Redesigning a minibinder against 7,8-dihydroneopterin aldolase, one step at a time

The target is 7,8-dihydroneopterin aldolase from a Vulcanimicrobiota bacterium, and the sequence used here, possibly a single domain of it, is: MDRITLRGVRAYGRHGYAAAERERRQVFAIDLSAEIDLRGAASSDDLSQTMDYASLHARLVHVVASTSYALLERLAADLLDAVFDDRRVVSAELTLSKPGILDGATPSVTLERFNPRYEAP
The binder is a minibinder of 68 residues, and its starting sequence is: MTTIEKIYNKYINQFLAGEIDGQEAYRLFKAGSEEAMSKASPEAAERMLTEFRQFAGEMAKVIREVEQ

A model of the two together, with the target as the first chain:
Amino acid sequence: MDRITLRGVRAYGRHGYAAAERERRQVFAIDLSAEIDLRGAASSDDLSQTMDYASLHARLVHVVASTSYALLERLAADLLDAVFDDRRVVSAELTLSKPGILDGATPSVTLERFNPRYEAP
Amino acid sequence: MTTIEKIYNKYINQFLAGEIDGQEAYRLFKAGSEEAMSKASPEAAERMLTEFRQFAGEMAKVIREVEQ
Repeated sequence: MDRITLRGVRAYGRHGYAAAERERRQVFAIDLSAEIDLRGAASSDDLSQTMDYASLHARLVHVVASTSYALLERLAADLLDAVFDDRRVVSAELTLSKPGILDGATPSVTLERFNPRYEAP
Repeated sequence: MTTIEKIYNKYINQFLAGEIDGQEAYRLFKAGSEEAMSKASPEAAERMLTEFRQFAGEMAKVIREVEQ
């Protein structure tokens, strides 16, 4: 399956189970892999037939900055919802992590979802 | 009926019967379709991928109508 990948997105936001965690911005790391038909872009060199990486990056950063949740899972679901506004996306896998926050260990969640707003060409 | 359509019908019917939700229906449809494509010639696999995308679109429509 054709996929677009955006790895190592750093975003800053106020998320965490403890209330004190939501009072300060923290760094989050996002890895995204989205299933999308790339045959048109590959044959035509037409940017309109693929995802705009810069716009996608900005949307993910905005979601982290503009929301505040207790659970990584809840934030990850919102991030996926933002990806699914592109109706060409069939499905996506998103990993959200807090780098090194547990004495050097990195907690993370990975969600994989079918886009119910997908529209076939 | 093509191989991809048979796989689609299996899991869309389980979804409509309430046995699985839309996310699981897609997961099973994708996994079965990928397995079938892995056993096919490159030409057949490309046709199957086109069929898969069409039926994934139909699945999304059905899921929206039922789960919305």
Every structure and every outcome described here was computed, and none of it has been measured in a laboratory.

The first step makes one replacement, Phe52Arg, on the binder's third helix. It ranks about level with the starting design, so the starting design remains the parent sequence. Phe52 packs against the target's Met1. Arg52 still does, and it adds a salt bridge with the target's Glu35. In exchange, the binder's Lys30 loses its own salt bridge with that same Glu35, and the binder's Glu34 no longer packs on Met1. A likely reading is that one positive charge has simply taken over from another, leaving little net change.

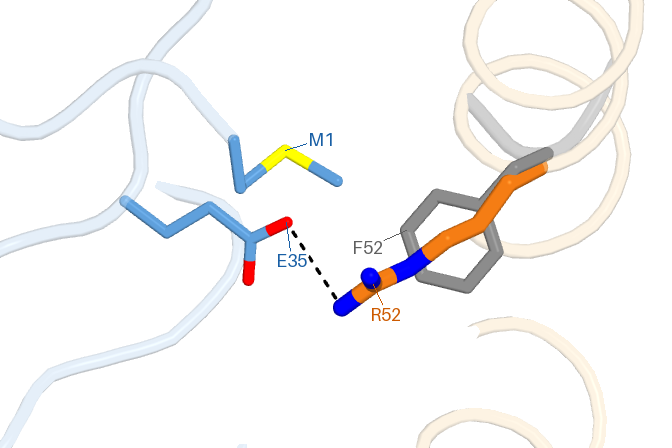
Close-up of Phe52Arg, with the old side chain in gray, the new one in orange, and the target's Met1 and Glu35 in blue. These views use one predicted model apiece and draw its polar contacts as dashes; some don't hold up in repeat predictions, and the text doesn't count them.

Next comes Tyr26Ile, on the binder's second helix. This variant ranks worse, and the parent sequence is unchanged. Tyr26 hydrogen-bonds to the target's Glu35 and packs on Val90, Ser91 and Phe114. With isoleucine there, the model no longer settles on a reliable placement for the binder, so no new contacts can be read. Isoleucine is greasy enough to sit beside Val90 and Phe114, but it has no polar group to offer Glu35, which may be part of the loss.

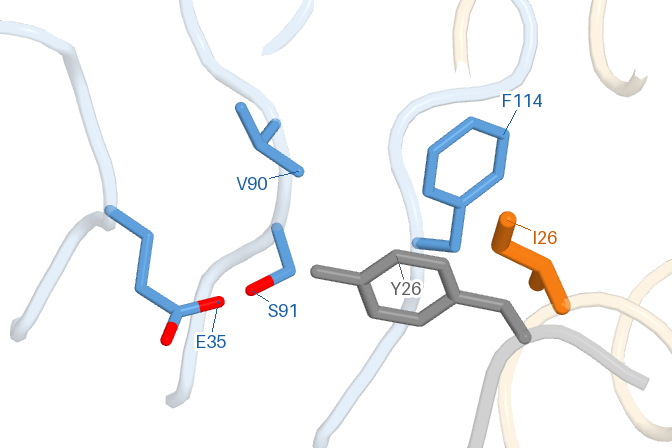
Close-up of Tyr26Ile, with the target's Glu35, Val90, Ser91 and Phe114.

The third step combines Gly22Ala and Lys30Ile on helix 2 with Phe52Asp on helix 3. Together they score below the parent sequence, which stays in place. Gly22 only grazes the target's Phe114. Lys30 forms a salt bridge with Glu35, although it also lies near the target's Arg3, a like charge. Phe52 packs on Met1. The variant's pose is too uncertain to show what replaces these contacts. Isoleucine cannot pair with Glu35 and aspartate is a poor match for greasy Met1, so either could contribute, but the step does not separate them.

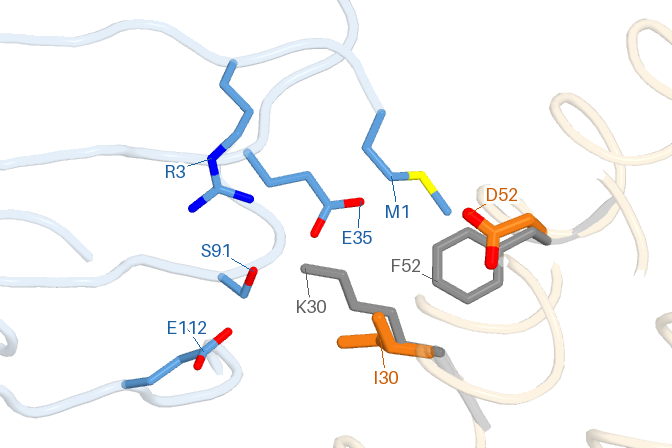
Close-up of Lys30Ile and Phe52Asp, with the variant laid onto the earlier design's pose and the target's Met1, Arg3, Glu35, Ser91 and Glu112 drawn.

Now two replacements on helix 3, Gln54Leu and Arg64Met. The pair comes out roughly even with the parent sequence and is not carried forward. Residue 54 is marginal either way, with glutamine brushing the target's Ala120 and Pro121 and leucine only Ala120. Arg64 packs on Pro116, and its side chain hydrogen-bonds to the backbone of Pro116 and Tyr118. Met64 keeps the packing and loses the hydrogen bonds, while the binder's Ala60 also loses its contact with Tyr118. The contacts alone would suggest a loss, and they do not explain why the ranking holds steady.

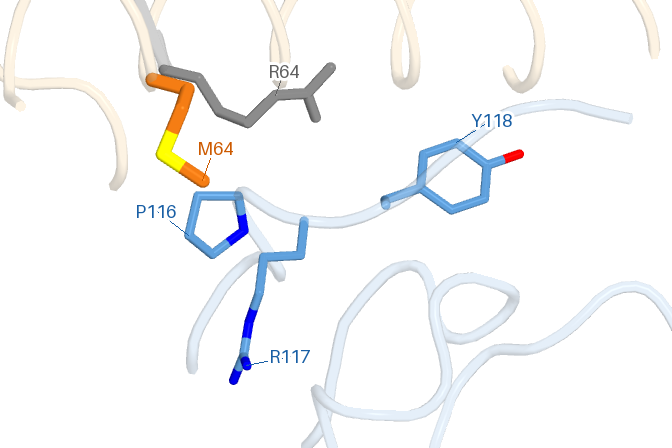
Close-up of Arg64Met, with the target's Pro116, Arg117 and Tyr118.

The following step brings in Phe15Tyr on helix 1, with Ala45Arg and Thr50Ser on helix 3. The trio ranks better and becomes the new parent sequence. Residues 15 and 45 have no steady contact with the target before or after. Thr50 hydrogen-bonds to the target's Arg39, and in this model Ser50 does not. Elsewhere, the binder's Met59 now packs on Phe114. That is a modest gain to set against a lost hydrogen bond, so the contacts do not account for the improvement, and none of the three can be given the credit.

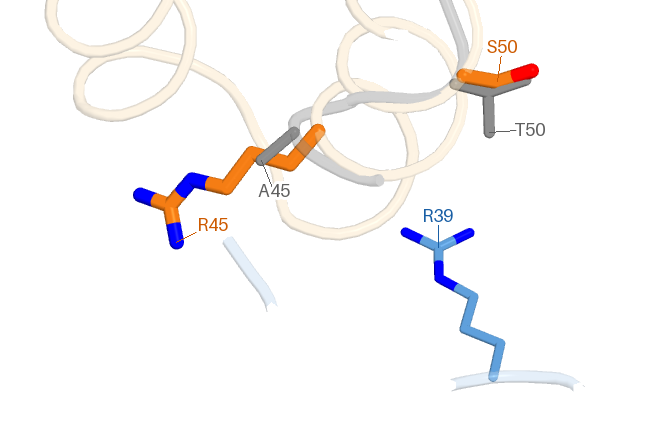
Close-up of Thr50Ser and Ala45Arg, with the target's Arg39.

On this new parent, the step is a single replacement, Glu58Lys, on helix 3. The predicted gain is large, and Lys58 is carried forward. Yet neither the glutamate nor the lysine has a steady contact with the target. The replacement turns a negative charge into a positive one, which could matter within the binder or at longer range, but the contacts give no evidence for either.

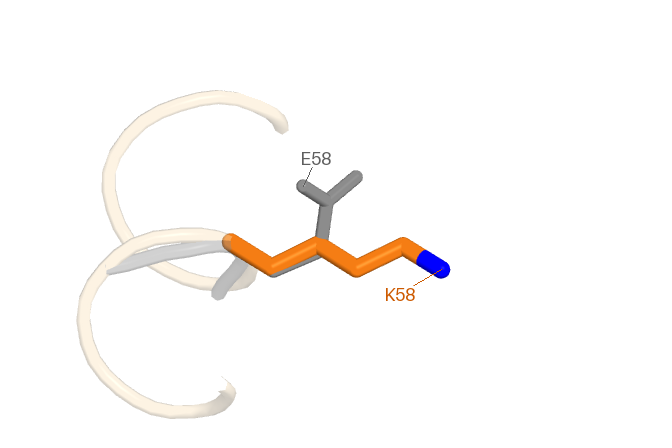
Close-up of Glu58Lys, where no target residue is close enough to be drawn.

Three replacements follow: Gln23Thr and Tyr26Phe on helix 2, and Phe52Val on helix 3. The modelled interface deteriorates badly, and the parent sequence stands. Gln23 packs on the target's Arg113 and Phe114, and its side chain hydrogen-bonds to the backbone of Phe114. Tyr26 and Phe52 make the contacts already described. None of this can be traced in the variant, whose pose is unreliable. Phenylalanine keeps the ring of Tyr26 but drops the hydroxyl, so it cannot hydrogen-bond to Glu35. That may hurt, though the blame could equally lie with the other two.

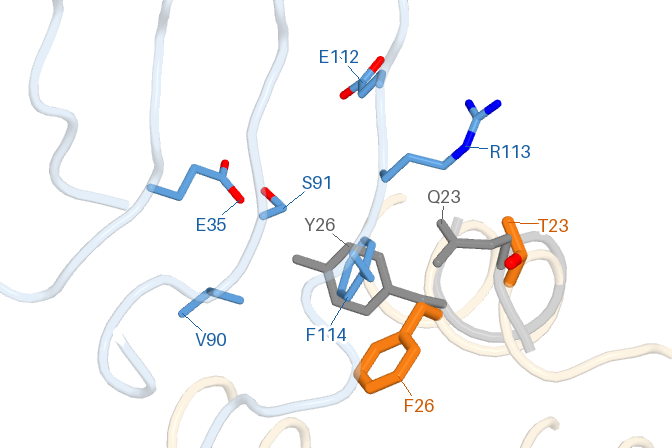
Close-up of Tyr26Phe and Gln23Thr, with the target's Glu35, Val90, Ser91, Glu112, Arg113 and Phe114.

Another trio tests Gln23Met on helix 2 with Ala60Leu and Ile63Tyr on helix 3. It ranks far lower, and the parent sequence is kept. Ala60 packs on the target's Phe114, Pro116 and Tyr118, and Ile63 packs on Phe114. Again the computation gives no dependable pose. Leucine and tyrosine are both larger than the residues they replace, so crowding around Phe114 is a reasonable suspicion. Methionine also gives up the polar group that Gln23 uses, and the three effects cannot be told apart.

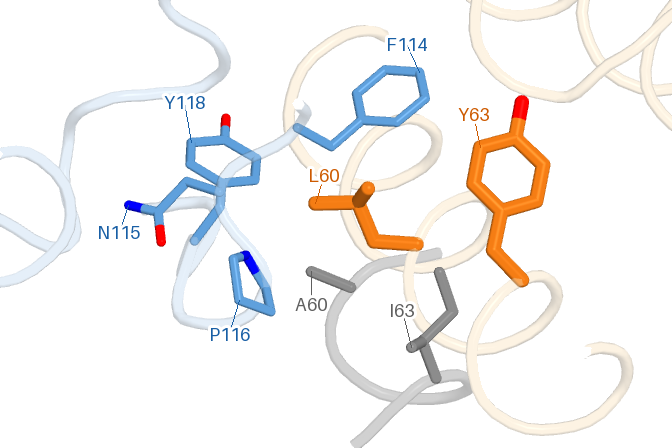
Close-up of Ala60Leu and Ile63Tyr, with the target's Phe114, Asn115, Pro116 and Tyr118.

The next pair, Arg53Lys and Gly57Ala, lies on helix 3. A large predicted loss follows, and the parent sequence does not change. Arg53 forms salt bridges with the target's Asp2 and Asp37, packs on Asp37, and makes a backbone hydrogen bond to Tyr118, all while sitting near the like charge of Arg39. Lys53 keeps the salt bridge with Asp37 and adds packing on Met1, but loses Asp2 and the backbone hydrogen bond. Ala57 packs on Tyr118, Glu119 and Ala120, where Gly57 has only faint contact. Meanwhile the binder's Ala60 and Arg64 both lose contacts with Tyr118. Lysine keeps the charge without keeping all of arginine's contacts, a plausible part of the loss.

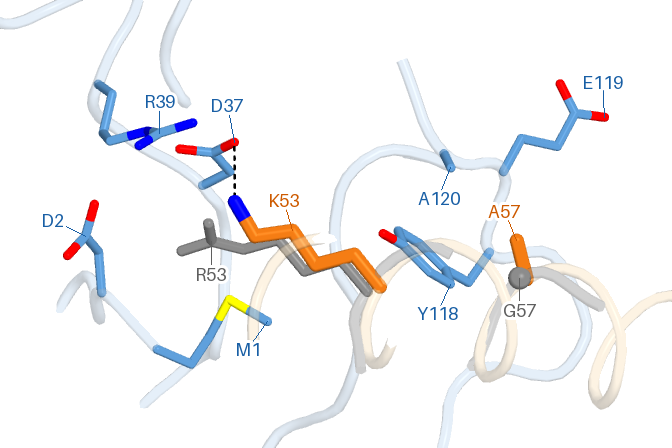
Close-up of Arg53Lys and Gly57Ala, with the target's Met1, Asp2, Asp37, Arg39, Tyr118, Glu119 and Ala120.

Arg53Lys returns in the next step, this time beside Phe52Ser and Ala56His, all on helix 3. The variant scores far below the parent sequence, which is retained. Ala56 packs on the target's Tyr118, and Phe52 on Met1. The model cannot place this variant with confidence, so the new contacts are unknown. Serine offers little greasy surface to Met1, and histidine is much bulkier than alanine, but the step cannot say which replacement matters most.

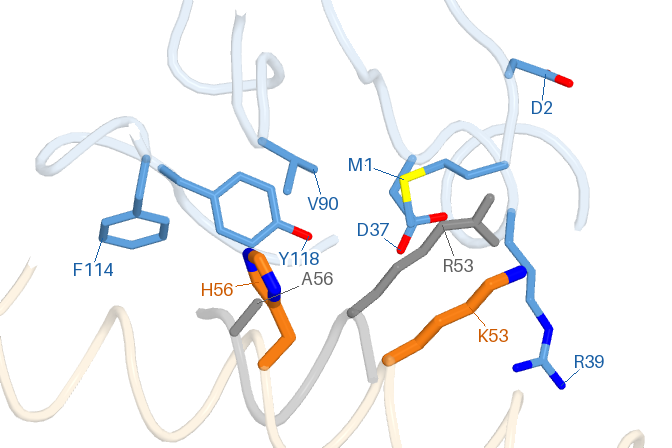
Close-up of Arg53Lys and Ala56His, with the target's Met1, Asp2, Asp37, Arg39, Val90, Phe114 and Tyr118.

Then come Phe52Gln and Arg53Glu, neighbors on helix 3. They rank much worse as a pair, and the parent sequence remains. Here the chemistry is easier to read than the model, which yields no trustworthy pose. Arg53 faces the target's Asp2 and Asp37, and glutamate would put a negative charge beside two others. Repulsion is a likely contributor, though Phe52Gln also removes an aromatic ring from Met1.

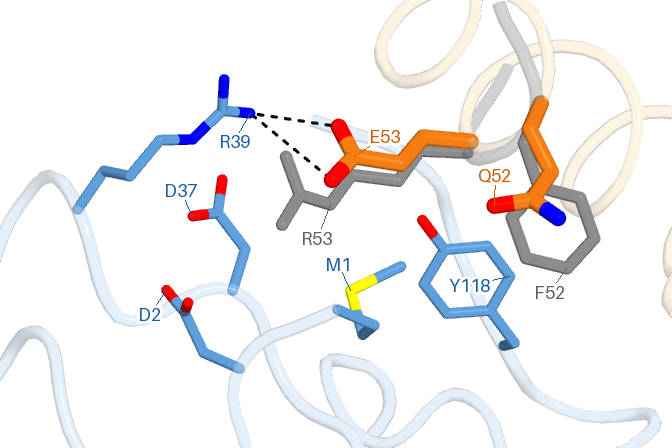
Close-up of Arg53Glu and Phe52Gln, with the target's Met1, Asp2, Asp37, Arg39 and Tyr118.

Back on helix 2, the step is Tyr26Val alone. The variant ranks lower, so Tyr26 stays in the parent sequence. This time the pose can be read, and the binder has shifted. Val26 packs on the target's Glu112 and Phe114, with no hydrogen bond to Glu35 and no contact with Val90 or Ser91. The binder's Phe29 and Phe52 now reach Phe114, and Arg53 reaches Val90, but Gln23 loses its contacts with Arg113 and Phe114. Valine is smaller and cannot hydrogen-bond through its side chain, so it probably fails to hold the original placement.

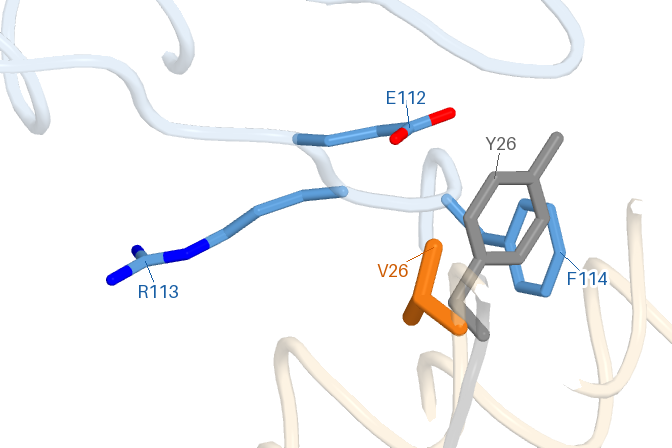
Close-up of Tyr26Val, with the old binder laid onto the new pose and the target's Glu112, Arg113 and Phe114 drawn.

Position 53 comes up again with Arg53Tyr, a single replacement on helix 3. The modelled interface improves, and Tyr53 enters the parent sequence. The salt bridges with the target's Asp2 and Asp37 are gone. Tyr53 instead packs on Asp37, Arg39 and Val90, and its backbone hydrogen bond to Tyr118 is kept. Around it, the binder's Glu34 packs on Met1, Leu49 packs on Arg39, and the backbone of Glu46 hydrogen-bonds to Arg39. A probable reason is that the aromatic ring gains packing while removing a positive charge from beside Arg39.

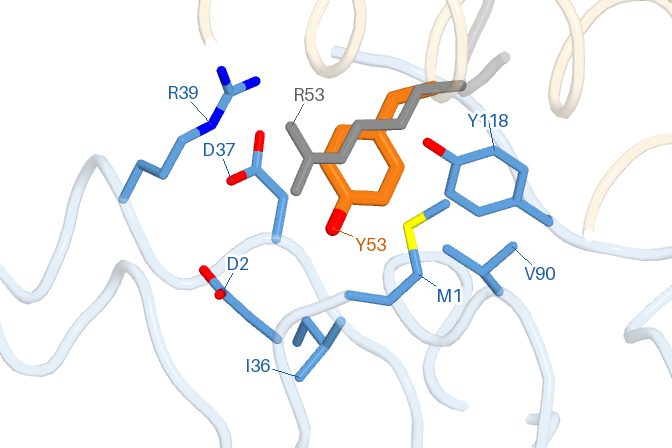
Close-up of Arg53Tyr, with the target's Met1, Asp2, Ile36, Asp37, Arg39, Val90 and Tyr118.

From this parent, the step pairs Gln23Ile on helix 2 with Glu46Pro on helix 3. The result is a predicted loss, and neither replacement is kept. Ile23 still packs on the target's Arg113 and Phe114 but cannot make the side-chain hydrogen bond to the backbone of Phe114. Glu46 packs on Arg39 and forms a salt bridge with it, and Pro46 retains only the backbone hydrogen bond. A new salt bridge between the binder's Arg27 and the target's Glu112 does not make up the difference. Lost polar contacts on both sides fit the result, without showing which counts for more.

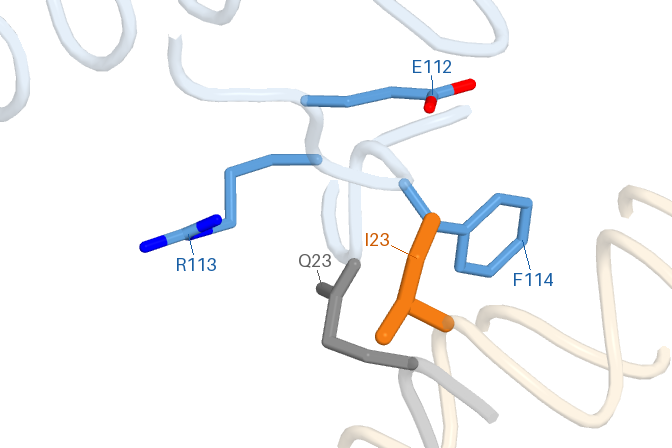
Close-up of Gln23Ile, with the target's Glu112, Arg113 and Phe114.

Helix 2 takes both replacements in the next step, Gln23Asn and Glu34Leu. The pair ranks higher and becomes the parent sequence. Asn23 keeps its side-chain hydrogen bond to the backbone of Phe114 and its packing on Arg113, while giving up the packing on Phe114. Leu34 packs on Met1, as Glu34 does. Leucine is the more natural partner for a greasy methionine, which may help, but the two replacements arrive together.

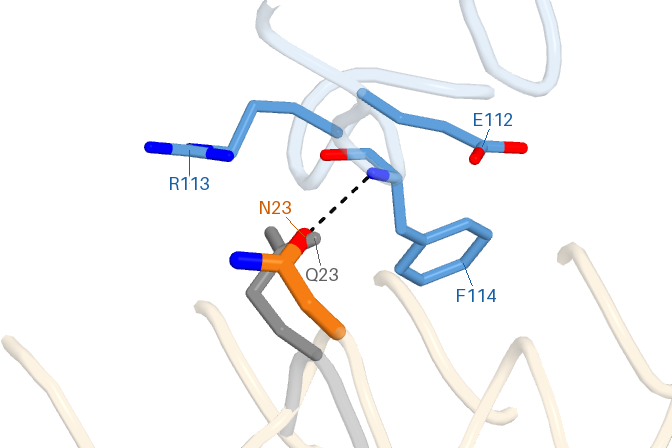
Close-up of Gln23Asn, with the target's Glu112, Arg113 and Phe114.

The step after it is Asn23Gln, which restores the earlier residue while leaving Leu34 in place. This ranks worse, so Asn23 stays. Gln23 regains packing on the target's Phe114 and keeps the hydrogen bond and the contact with Arg113. By contacts alone it should do at least as well, so they do not explain the drop. What the step does isolate is a preference for asparagine over glutamine when Leu34 is present.

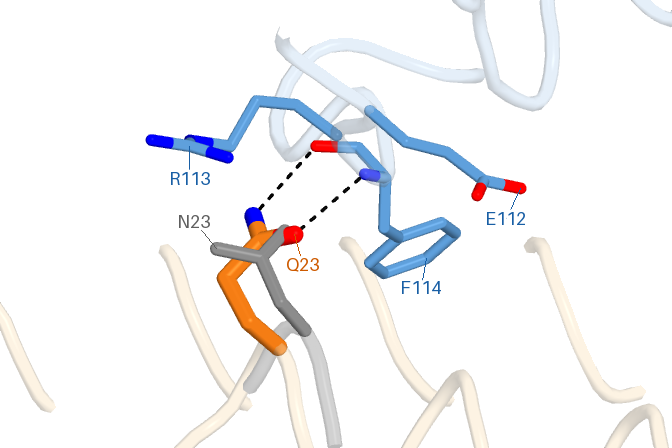
Close-up of Asn23Gln, with the target's Glu112, Arg113 and Phe114.

Tyr26His, again on helix 2, is the next replacement. It scores below the parent sequence, and Tyr26 is retained. His26 packs on the target's Phe114 but loses the hydrogen bond to Glu35 and the packing on Val90 and Ser91. Histidine is aromatic and polar, yet it is smaller than tyrosine, and in the model it does not replace those contacts.

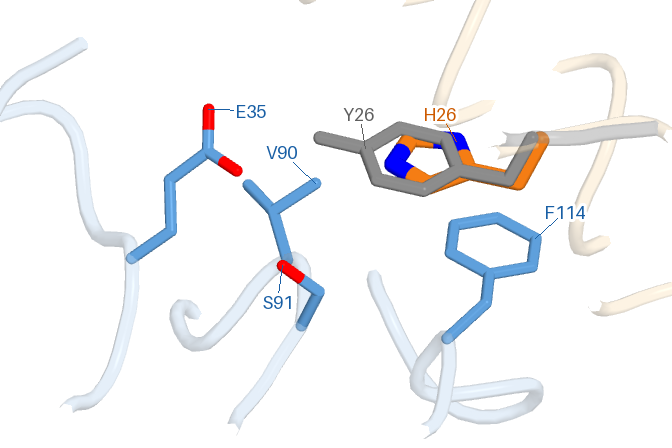
Close-up of Tyr26His, with the target's Glu35, Val90, Ser91 and Phe114.

With no further steps, the best design overall is the one carrying Asn23 and Leu34, along with Tyr15, Arg45, Ser50, Tyr53 and Lys58 from earlier. It ranks far above the starting design, and its predicted interface is a confident one. In this final model Ser50 does hydrogen-bond to the target's Arg39. The full sequence is: MTTIEKIYNKYINQYLAGEIDGNEAYRLFKAGSLEAMSKASPEARERMLSEFYQFAGKMAKVIREVEQ

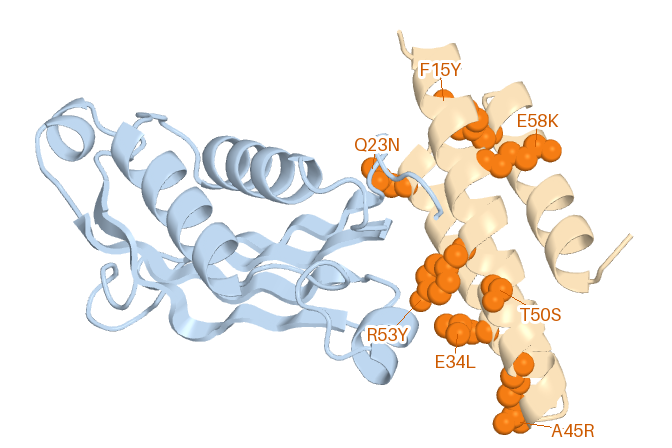
The whole final complex, with the target in pale blue, the binder in pale orange, and the side chains that differ from the start shown as orange spheres.

So what does this target want from a binder? The predictions favor two neighboring helices that together cover Met1, the strand residues Glu35, Arg39, Val90 and Phe114, and the loop around Pro116 and Tyr118. Position 26 gives the clearest lesson. It wants tyrosine, which pairs a ring with a hydrogen bond to Glu35. Isoleucine, valine and histidine each rank worse on their own, and phenylalanine appears only in a trio that fails. Position 53 favors a tyrosine packed against Asp37, Arg39 and Val90. Lysine and glutamate there appear only in losing combinations.

Position 23 suits a short polar side chain that can reach the backbone of Phe114, and asparagine is preferred to glutamine beside Leu34. At position 46, glutamate answers the positive charge of Arg39, and proline is best avoided, though it was tried only alongside Gln23Ile. Near Met1, leucine at 34 and phenylalanine at 52 are sensible greasy choices. Arginine at 52 is tolerated, while smaller or polar residues there appear only in groups that lose. Small residues at 56 and 60 look prudent beside Tyr118, since the bulkier ones come only in failing sets. Lysine at 58 is strongly favored for reasons the contacts do not reveal, a reminder that a replacement can matter in the predictions without touching the target.